Q: How does a binder grip a mostly helical surface where acidic side chains surround exposed hydrophobic ones? That is the problem posed by nucleoid-associated protein FC27_GL000577 from Lactobacillaceae.

The target is: MSKGPNFGNMGGNMADLMRQAQKMQQQVQEAQNEIKNSEYEGKAAGDLVTVKINGERKVTDLKIAEKLIDPDDPDTLQDMVIMALNDANDKMMEDQKNKLGQYAGGLGGMNGMM

The starting nanobody, numbered sequentially, is: QVQLQESGGGLVQPGGSLRLSCAASGFSLKFNNMSWVRQAPGEGREWVSYIRVVRNTTYYADSVKGRFTIARDNVKNTLYLLMDSLKSDDTAVYYCARSIMLRPGKGLRFIFLVWGQGTQVTVSS

This is the structural model for those sequences.
């Protein structure tokens, strides 16, 4: 309920817009923190090679099945490691898209308020 | 749930062509090497073709070289076998398989991880 002249109504509209902008900024920050603390697992050839990366893009684990360890066949192992890493990276990129994609247009629409 | 489902088989005359499809679900062809394998009536399974993802390299059994082409569409997550100049000897159930070729170019040894359901190809006049 307005307590005074029309200036309160003008201030109310701007205050509501600022609150929406601050809420969105907080939501973006929370999503970024969640991604930073997340871990993503990539796999090749089922479970024969598995890799973990975190949201800071550091590789934190690599497991290779013994049957792929053959000094006469390094190419098969190299292929599987590359494929597992790319799988993990794609999962990280998809999670980032899912958590942050909804804010890209909204943040752009708040131009001049931030 | 990992699944492979072949389609596109049928009856064709000698010299004809077919395109087999293999729809993959539960994993990405973008990151997995694949084979085509066939089984003629009363016979064991015979490897036909293999595609290496990272090297973008294709391999074929001598019996089909120059006539068959393995390809994939990563957007549709579908593997293909384009078969030309078909012969009666090509009559078989064709399977796609998630697989690894060991020692590429040095012998034919494979690990087969997942098999499809198969599609019948019959070459007959």
């Amino acid at each position: 309920m307005s307590k005074g002249p029309n200036f309160g109504n003008m201030g109310g509209n701007m205050a509501d817009l600022m609150r929406q902008a601050q809420k969105m900024q907080q939501q973006v920050q929370e999503a970024q923190n969640e991604i930073k603390n997340s871990e993503y697992e990539g796999k090749a050839a089922g479970d024969l090679v598995t890799v973990k990366i975190n949201g800071e893009r550091k590789v934190t684990d690599l497991k290779i099945a013994e049957k792929l360890i053959d000094p006469d066949d390094p190419d098969t192992l190299q292929d599987m490691v590359i494929m597992a890493l790319n799988d993990a990276n794609d999962k990280m990129m998809e999670d980032q898209k899912n958590k942050l994609g909804q804010y890209a247009g909204g943040l752009g629409g708040m131009n001049g308020m931030m | 749930q990992v699944q492979l489902q072949e389609s596109g088989g049928g009856l064709v005359q000698p010299g004809g062509s077919l395109r087999l499809s293999c729809a993959a679900s539960g994993f990405s062809l973008k990151f997995n090497n694949m084979s085509w394998v066939r089984q003629a009536p009363g016979e064991g399974r015979e490897w036909v073709s293999y595609i290496r993802v990272v090297r973008n390299t294709t391999y074929y059994a001598d019996s089909v070289k120059g006539r068959f082409t393995i390809a994939r569409d990563n957007v549709k997550n579908t593997l293909y076998l384009l078969m030309d100049s078909l012969k009666s000897d090509d009559t078989a159930v064709y399977y796609c398989a998630r697989s690894i070729m060991l020692r590429p170019g040095k012998g034919l040894r494979f690990i087969f991880l997942v098999w499809g359901q198969g599609t019948q190809v019959t070459v007959s006049s």

A: Every structure and binding outcome here comes from a computational prediction, with nothing measured. Each step makes one substitution in the parent, the best nanobody so far.

Q: In CDR2, R55 forms a salt bridge with target D79. Where does R55K stand relative to the parent?

A: Level in predicted binding, so the parent stays. Lysine finds no lasting contact, suggesting that this bridge contributes little here.

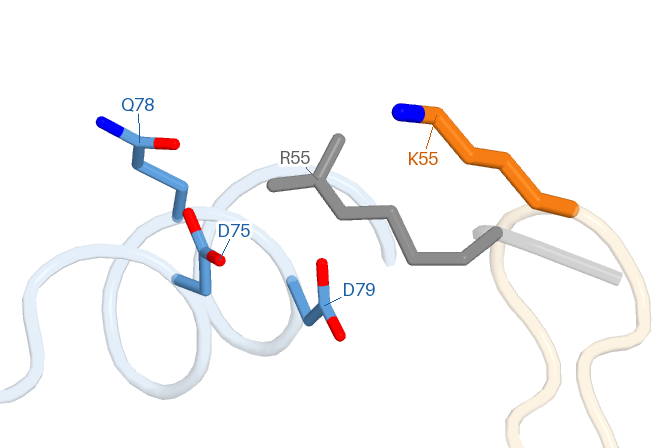
R55K near target D75, Q78 and D79, with the old side chain gray, the new one orange and target residues blue. The close-ups each come from a single predicted structure, whose polar contacts are dashed; only those that persist from model to model count as bonds in the text.

Q: In CDR1, F31 rests against target N86, D87 and D90. Briefly, F31Y and binding?

A: A predicted improvement, and it carries forward. Tyrosine keeps those contacts, reaches target M83 and hydrogen-bonds to D90. Its hydroxyl probably suits this acidic stretch of helix.

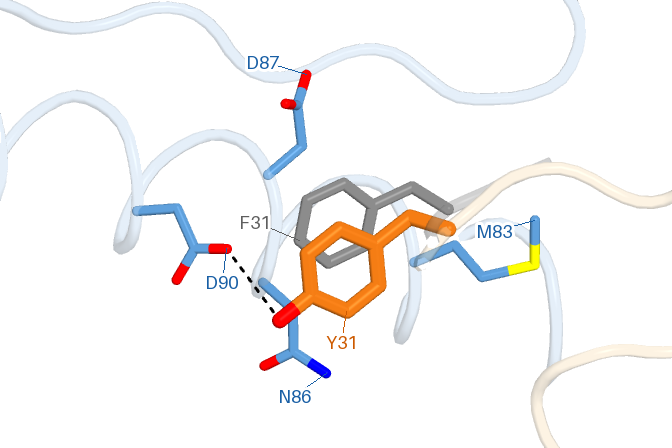
F31Y with target M83, N86, D87 and D90.

Q: Y31M replaces that ring and its bond to target D90. Would skipping it mean missing a better binder?

A: No, predicted binding falls sharply. The nanobody cannot be placed reliably, perhaps because a flexible chain cannot replace the ring's broad surface.

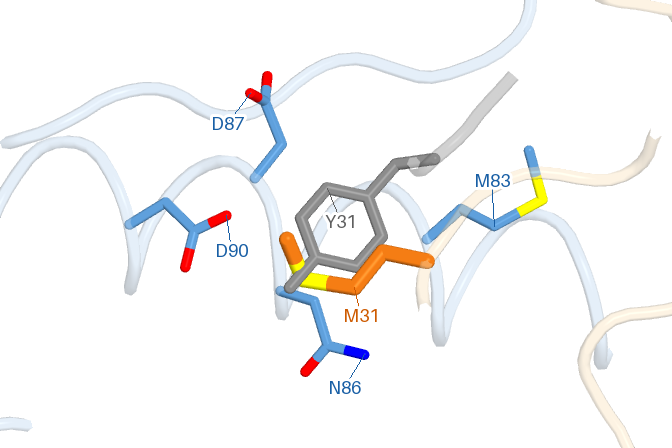
Y31M with target M83, N86, D87 and D90.

Q: In CDR3, L113 lies against target A45. Does L113D weaken or strengthen the association?

A: It strengthens it in the prediction and joins the parent. Aspartate only grazes target A45 and G46, so the benefit may be indirect. Binder N32 gains a hydrogen bond to the A45 backbone, binder V53 meets target M83, and binder R55 pairs with target D75.

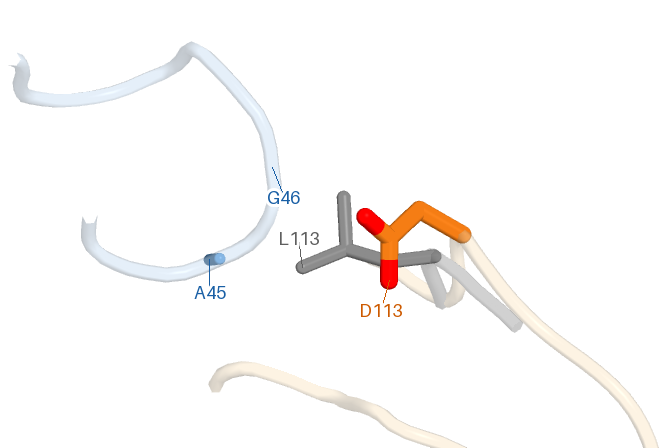
L113D with target A45 and G46.

Q: R98 in CDR3 just brushes target A45 and G46. Where does R98Y stand?

A: Far behind the parent, as modelled. Tyrosine skims target G46, and binder L102 gains contact with target T76. These small changes do not explain the loss.

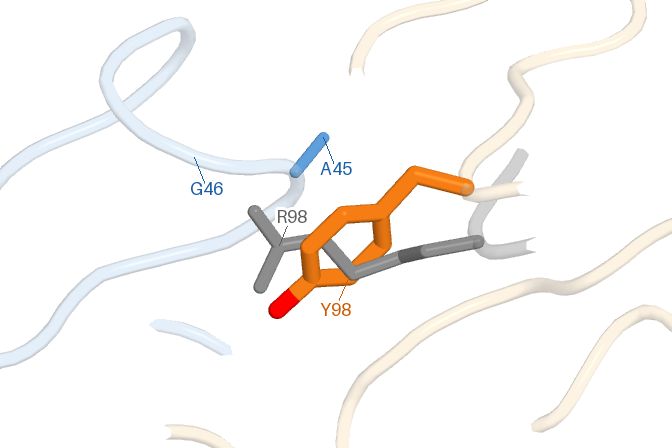
R98Y with target A45 and G46.

Q: V54 in CDR2 sits against target D79, I82 and M83. What does V54R do to binding?

A: It is predicted to impair it. Arginine hydrogen-bonds to target Q78 and still touches I82, but the pose shifts. Despite new contacts elsewhere, binder K30 loses its bridge to target D90, and binder Y31 leaves target M83 and D87. A long, charged chain seems ill-suited to this partly hydrophobic spot.

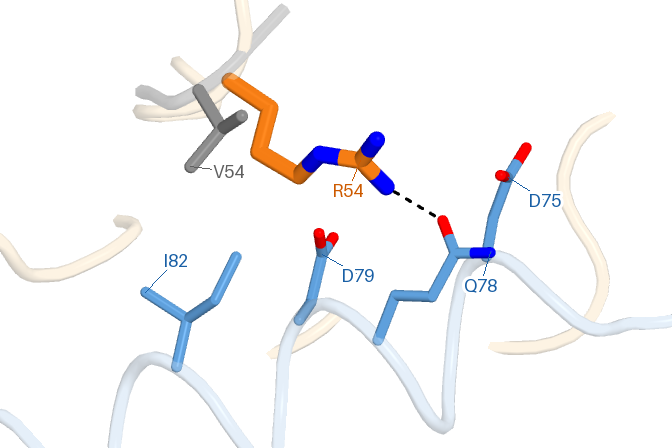
V54R with target D75, Q78, D79 and I82, the old binder overlaid on the new pose.

Q: R52 in CDR2 makes a salt bridge with target D79. Would dropping R52F cost me a better binder?

A: No, computed binding is much weaker. Phenylalanine touches D79 without balancing its charge, a likely cause. Binder V54 also loses target I82, and binder R55 its bridge to target D75.

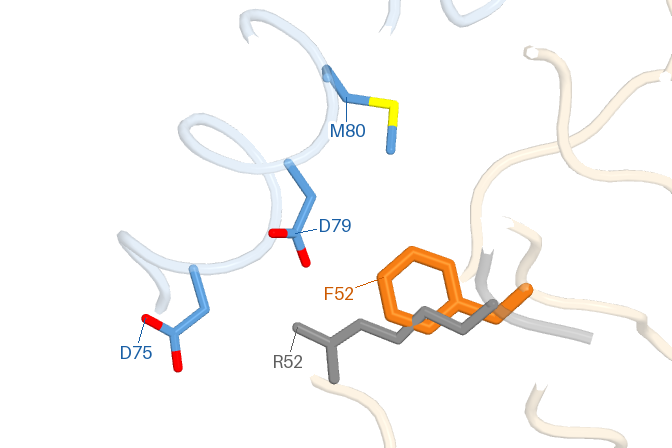
R52F with target D75, D79 and M80.

Q: N32 in CDR1 hydrogen-bonds to the backbone of target A45. Does N32F weaken or strengthen the association?

A: It weakens the modelled association. The ring cannot make that bond and scarcely reaches target D90. The pose shifts, again costing binder K30 its bridge and Y31 some packing, so asparagine may help position CDR1.

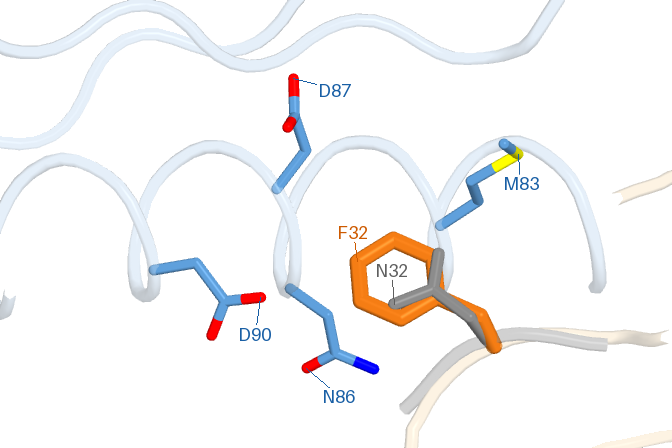
N32F with target M83, N86, D87 and D90, the old binder overlaid on the new pose.

Q: R103 in CDR3 bridges to target D70 and D72, and holds D73 through packing and a backbone hydrogen bond. Where does R103G stand?

A: Behind the parent in predicted binding. The backbone bond survives and binder P104 settles against target D73, but both salt bridges vanish. This acidic loop apparently favors a positive partner.

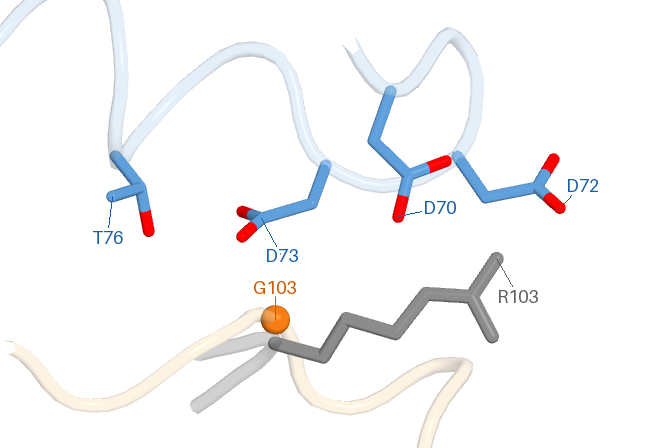
R103G with target D70, D72, D73 and T76.

Q: N33 in CDR1 contacts target M83. Briefly, N33F and binding?

A: Expected to suffer. The ring touches both target M80 and M83, but binder R103 loses its bridge to target D72 and its packing against D73. The added bulk may disturb CDR3.

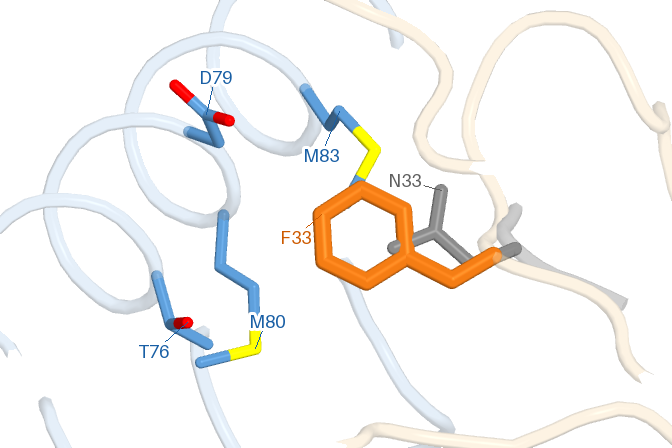
N33F with target T76, D79, M80 and M83.

Q: P104 in CDR3 lightly touches target D73 and T76. Would omitting P104N mean missing a better binder?

A: No, predicted binding drops steeply. Asparagine grazes target D70 and D72, while binder R103 loses its bridges to both and binder R55 its bridge to target D75. Proline's rigidity probably helps shape the loop.

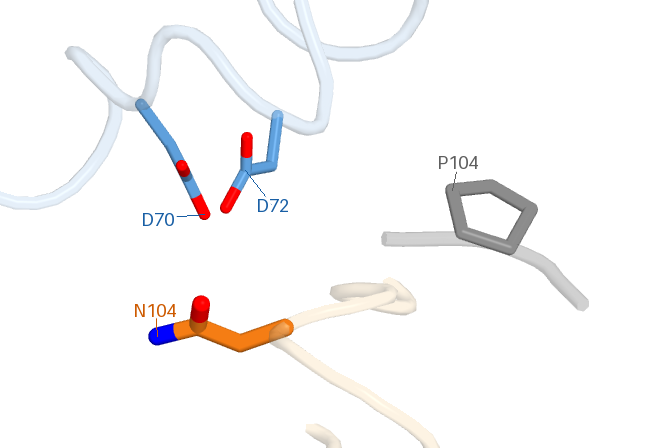
P104N with target D70 and D72, the old binder overlaid on the new pose.

Q: I100 in CDR3 nestles against target A45 and M80. Does I100L weaken or strengthen the association?

A: It greatly weakens it in the prediction, leaving no dependable pose. Leucine is the same size but branches farther from the backbone, so shape may be what matters.

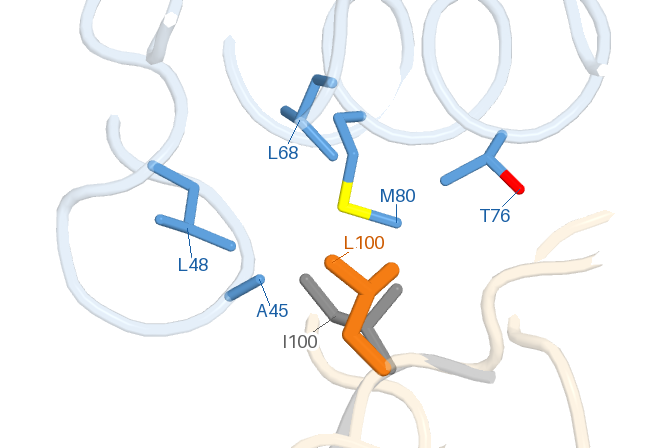
I100L with target A45, L48, L68, T76 and M80.

Q: Binder Y31 still covers target M83, N86, D87 and D90. Where does Y31R stand?

A: Far behind in predicted binding, with no trustworthy placement. Even beside two aspartates, positive charge seems no replacement for an aromatic ring.

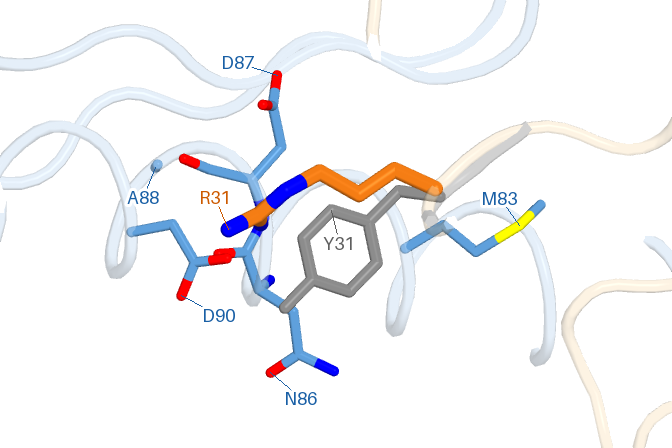
Y31R with target M83, N86, D87, A88 and D90, the variant overlaid on the earlier design's pose.

Q: Binder R98 has only glancing contact with target A45 and G46. What does R98K do to binding?

A: It lowers predicted binding. Lysine brushes target G46, and binder R55 loses its bridge to target D75. Charge alone appears insufficient, though the contacts leave arginine's role unclear.

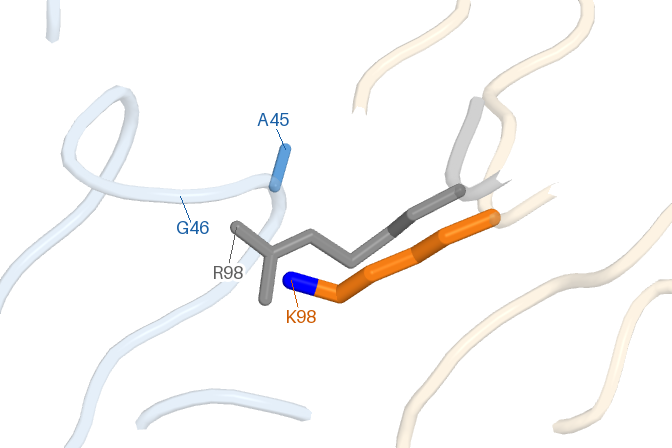
R98K with target A45 and G46.

Q: I100V shortens the side chain lying against target A45 and M80. Would leaving it out mean missing a better binder?

A: Yes, it is predicted to bind better and becomes the parent. Valine keeps the M80 contact and gives up A45. It may fit by retaining isoleucine's branch next to the backbone with less bulk, although the contacts alone do not explain the gain.

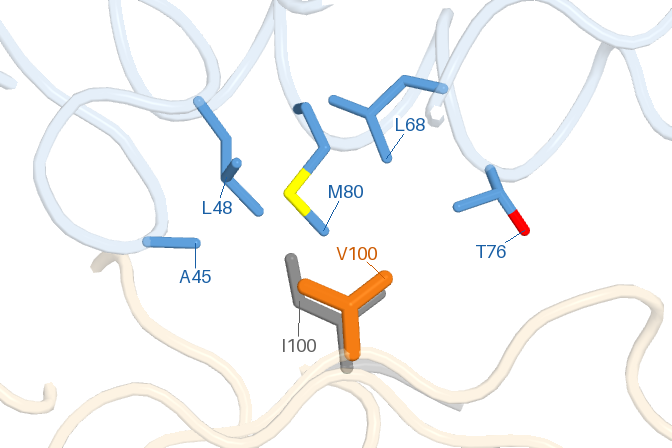
I100V with target A45, L48, L68, T76 and M80.

Q: On this new parent, binder P104 still skims target D73 and T76. Does P104N weaken or strengthen the association here?

A: It weakens the computed association. Asparagine hardly touches target D70, and binder R55 loses its hold on target D75 and its packing against D79. Binder M101 and L102 gain contacts with target T76, which again suggests an altered loop.

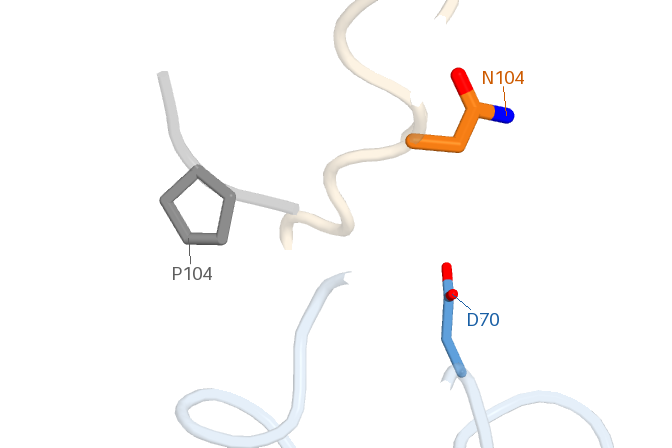
P104N with target D70, the old binder overlaid on the new pose.

Q: Binder V54 still meets target D79, I82 and M83. Where does V54L stand?

A: About level in the prediction, so valine stays. Leucine touches the same residues, suggesting room for a slightly larger hydrophobic group.

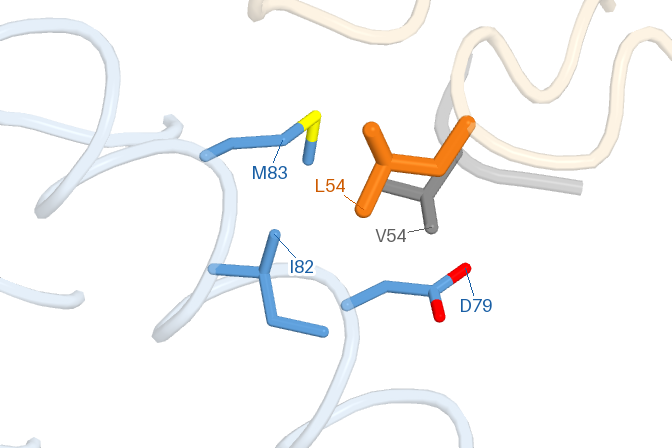
V54L with target D79, I82 and M83.

Q: V54I replaces the same valine on the same patch. Any effect on binding?

A: Essentially none is predicted, and the parent stays. Isoleucine also preserves the contacts, so the extra carbon seems to add little.

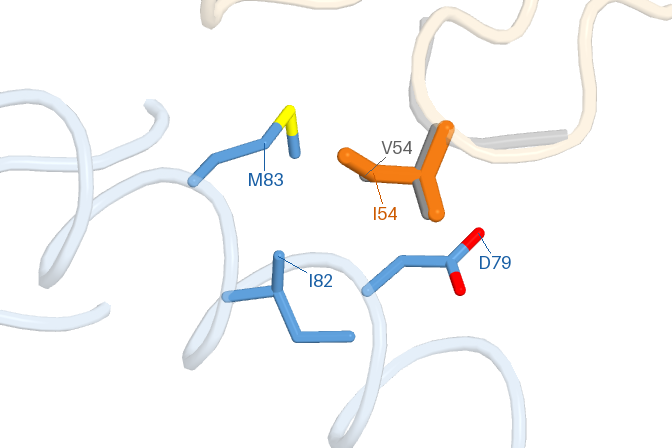
V54I with target D79, I82 and M83.

Q: Which design is best overall?

A: F31Y/I100V/L113D. It is predicted to bind far better than the start, with moderate confidence in the modelled interface.

Its sequence is: QVQLQESGGGLVQPGGSLRLSCAASGFSLKYNNMSWVRQAPGEGREWVSYIRVVRNTTYYADSVKGRFTIARDNVKNTLYLLMDSLKSDDTAVYYCARSVMLRPGKGLRFIFDVWGQGTQVTVSS

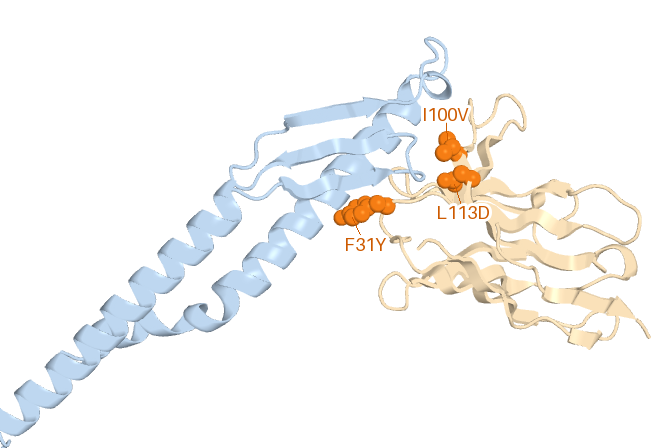
The final complex, with the target pale blue, the binder pale orange and the F31Y/I100V/L113D side chains as orange spheres.

Q: What does this target want from a binder?

A: The predictions favor positive charges around a closely fitted hydrophobic center. Binder K30 pairs with target D90, R52 with target D79, R55 with target D75 and D79, and R103 with target D70 and D72. In the center, they favor valine at binder position 100 against target M80, and valine, leucine or isoleucine at 54 against target I82 and M83. Position 31 does best with tyrosine, which offers both a ring and a hydrogen bond to target D90.

They also favor binder N32, N33, R98, P104 and D113, probably in part for positioning other residues. They argue against losing the ring at 31, removing arginine at 52, 98 or 103, adding phenylalanine at 32 or 33, and placing arginine at 54, leucine at 100 or asparagine at 104.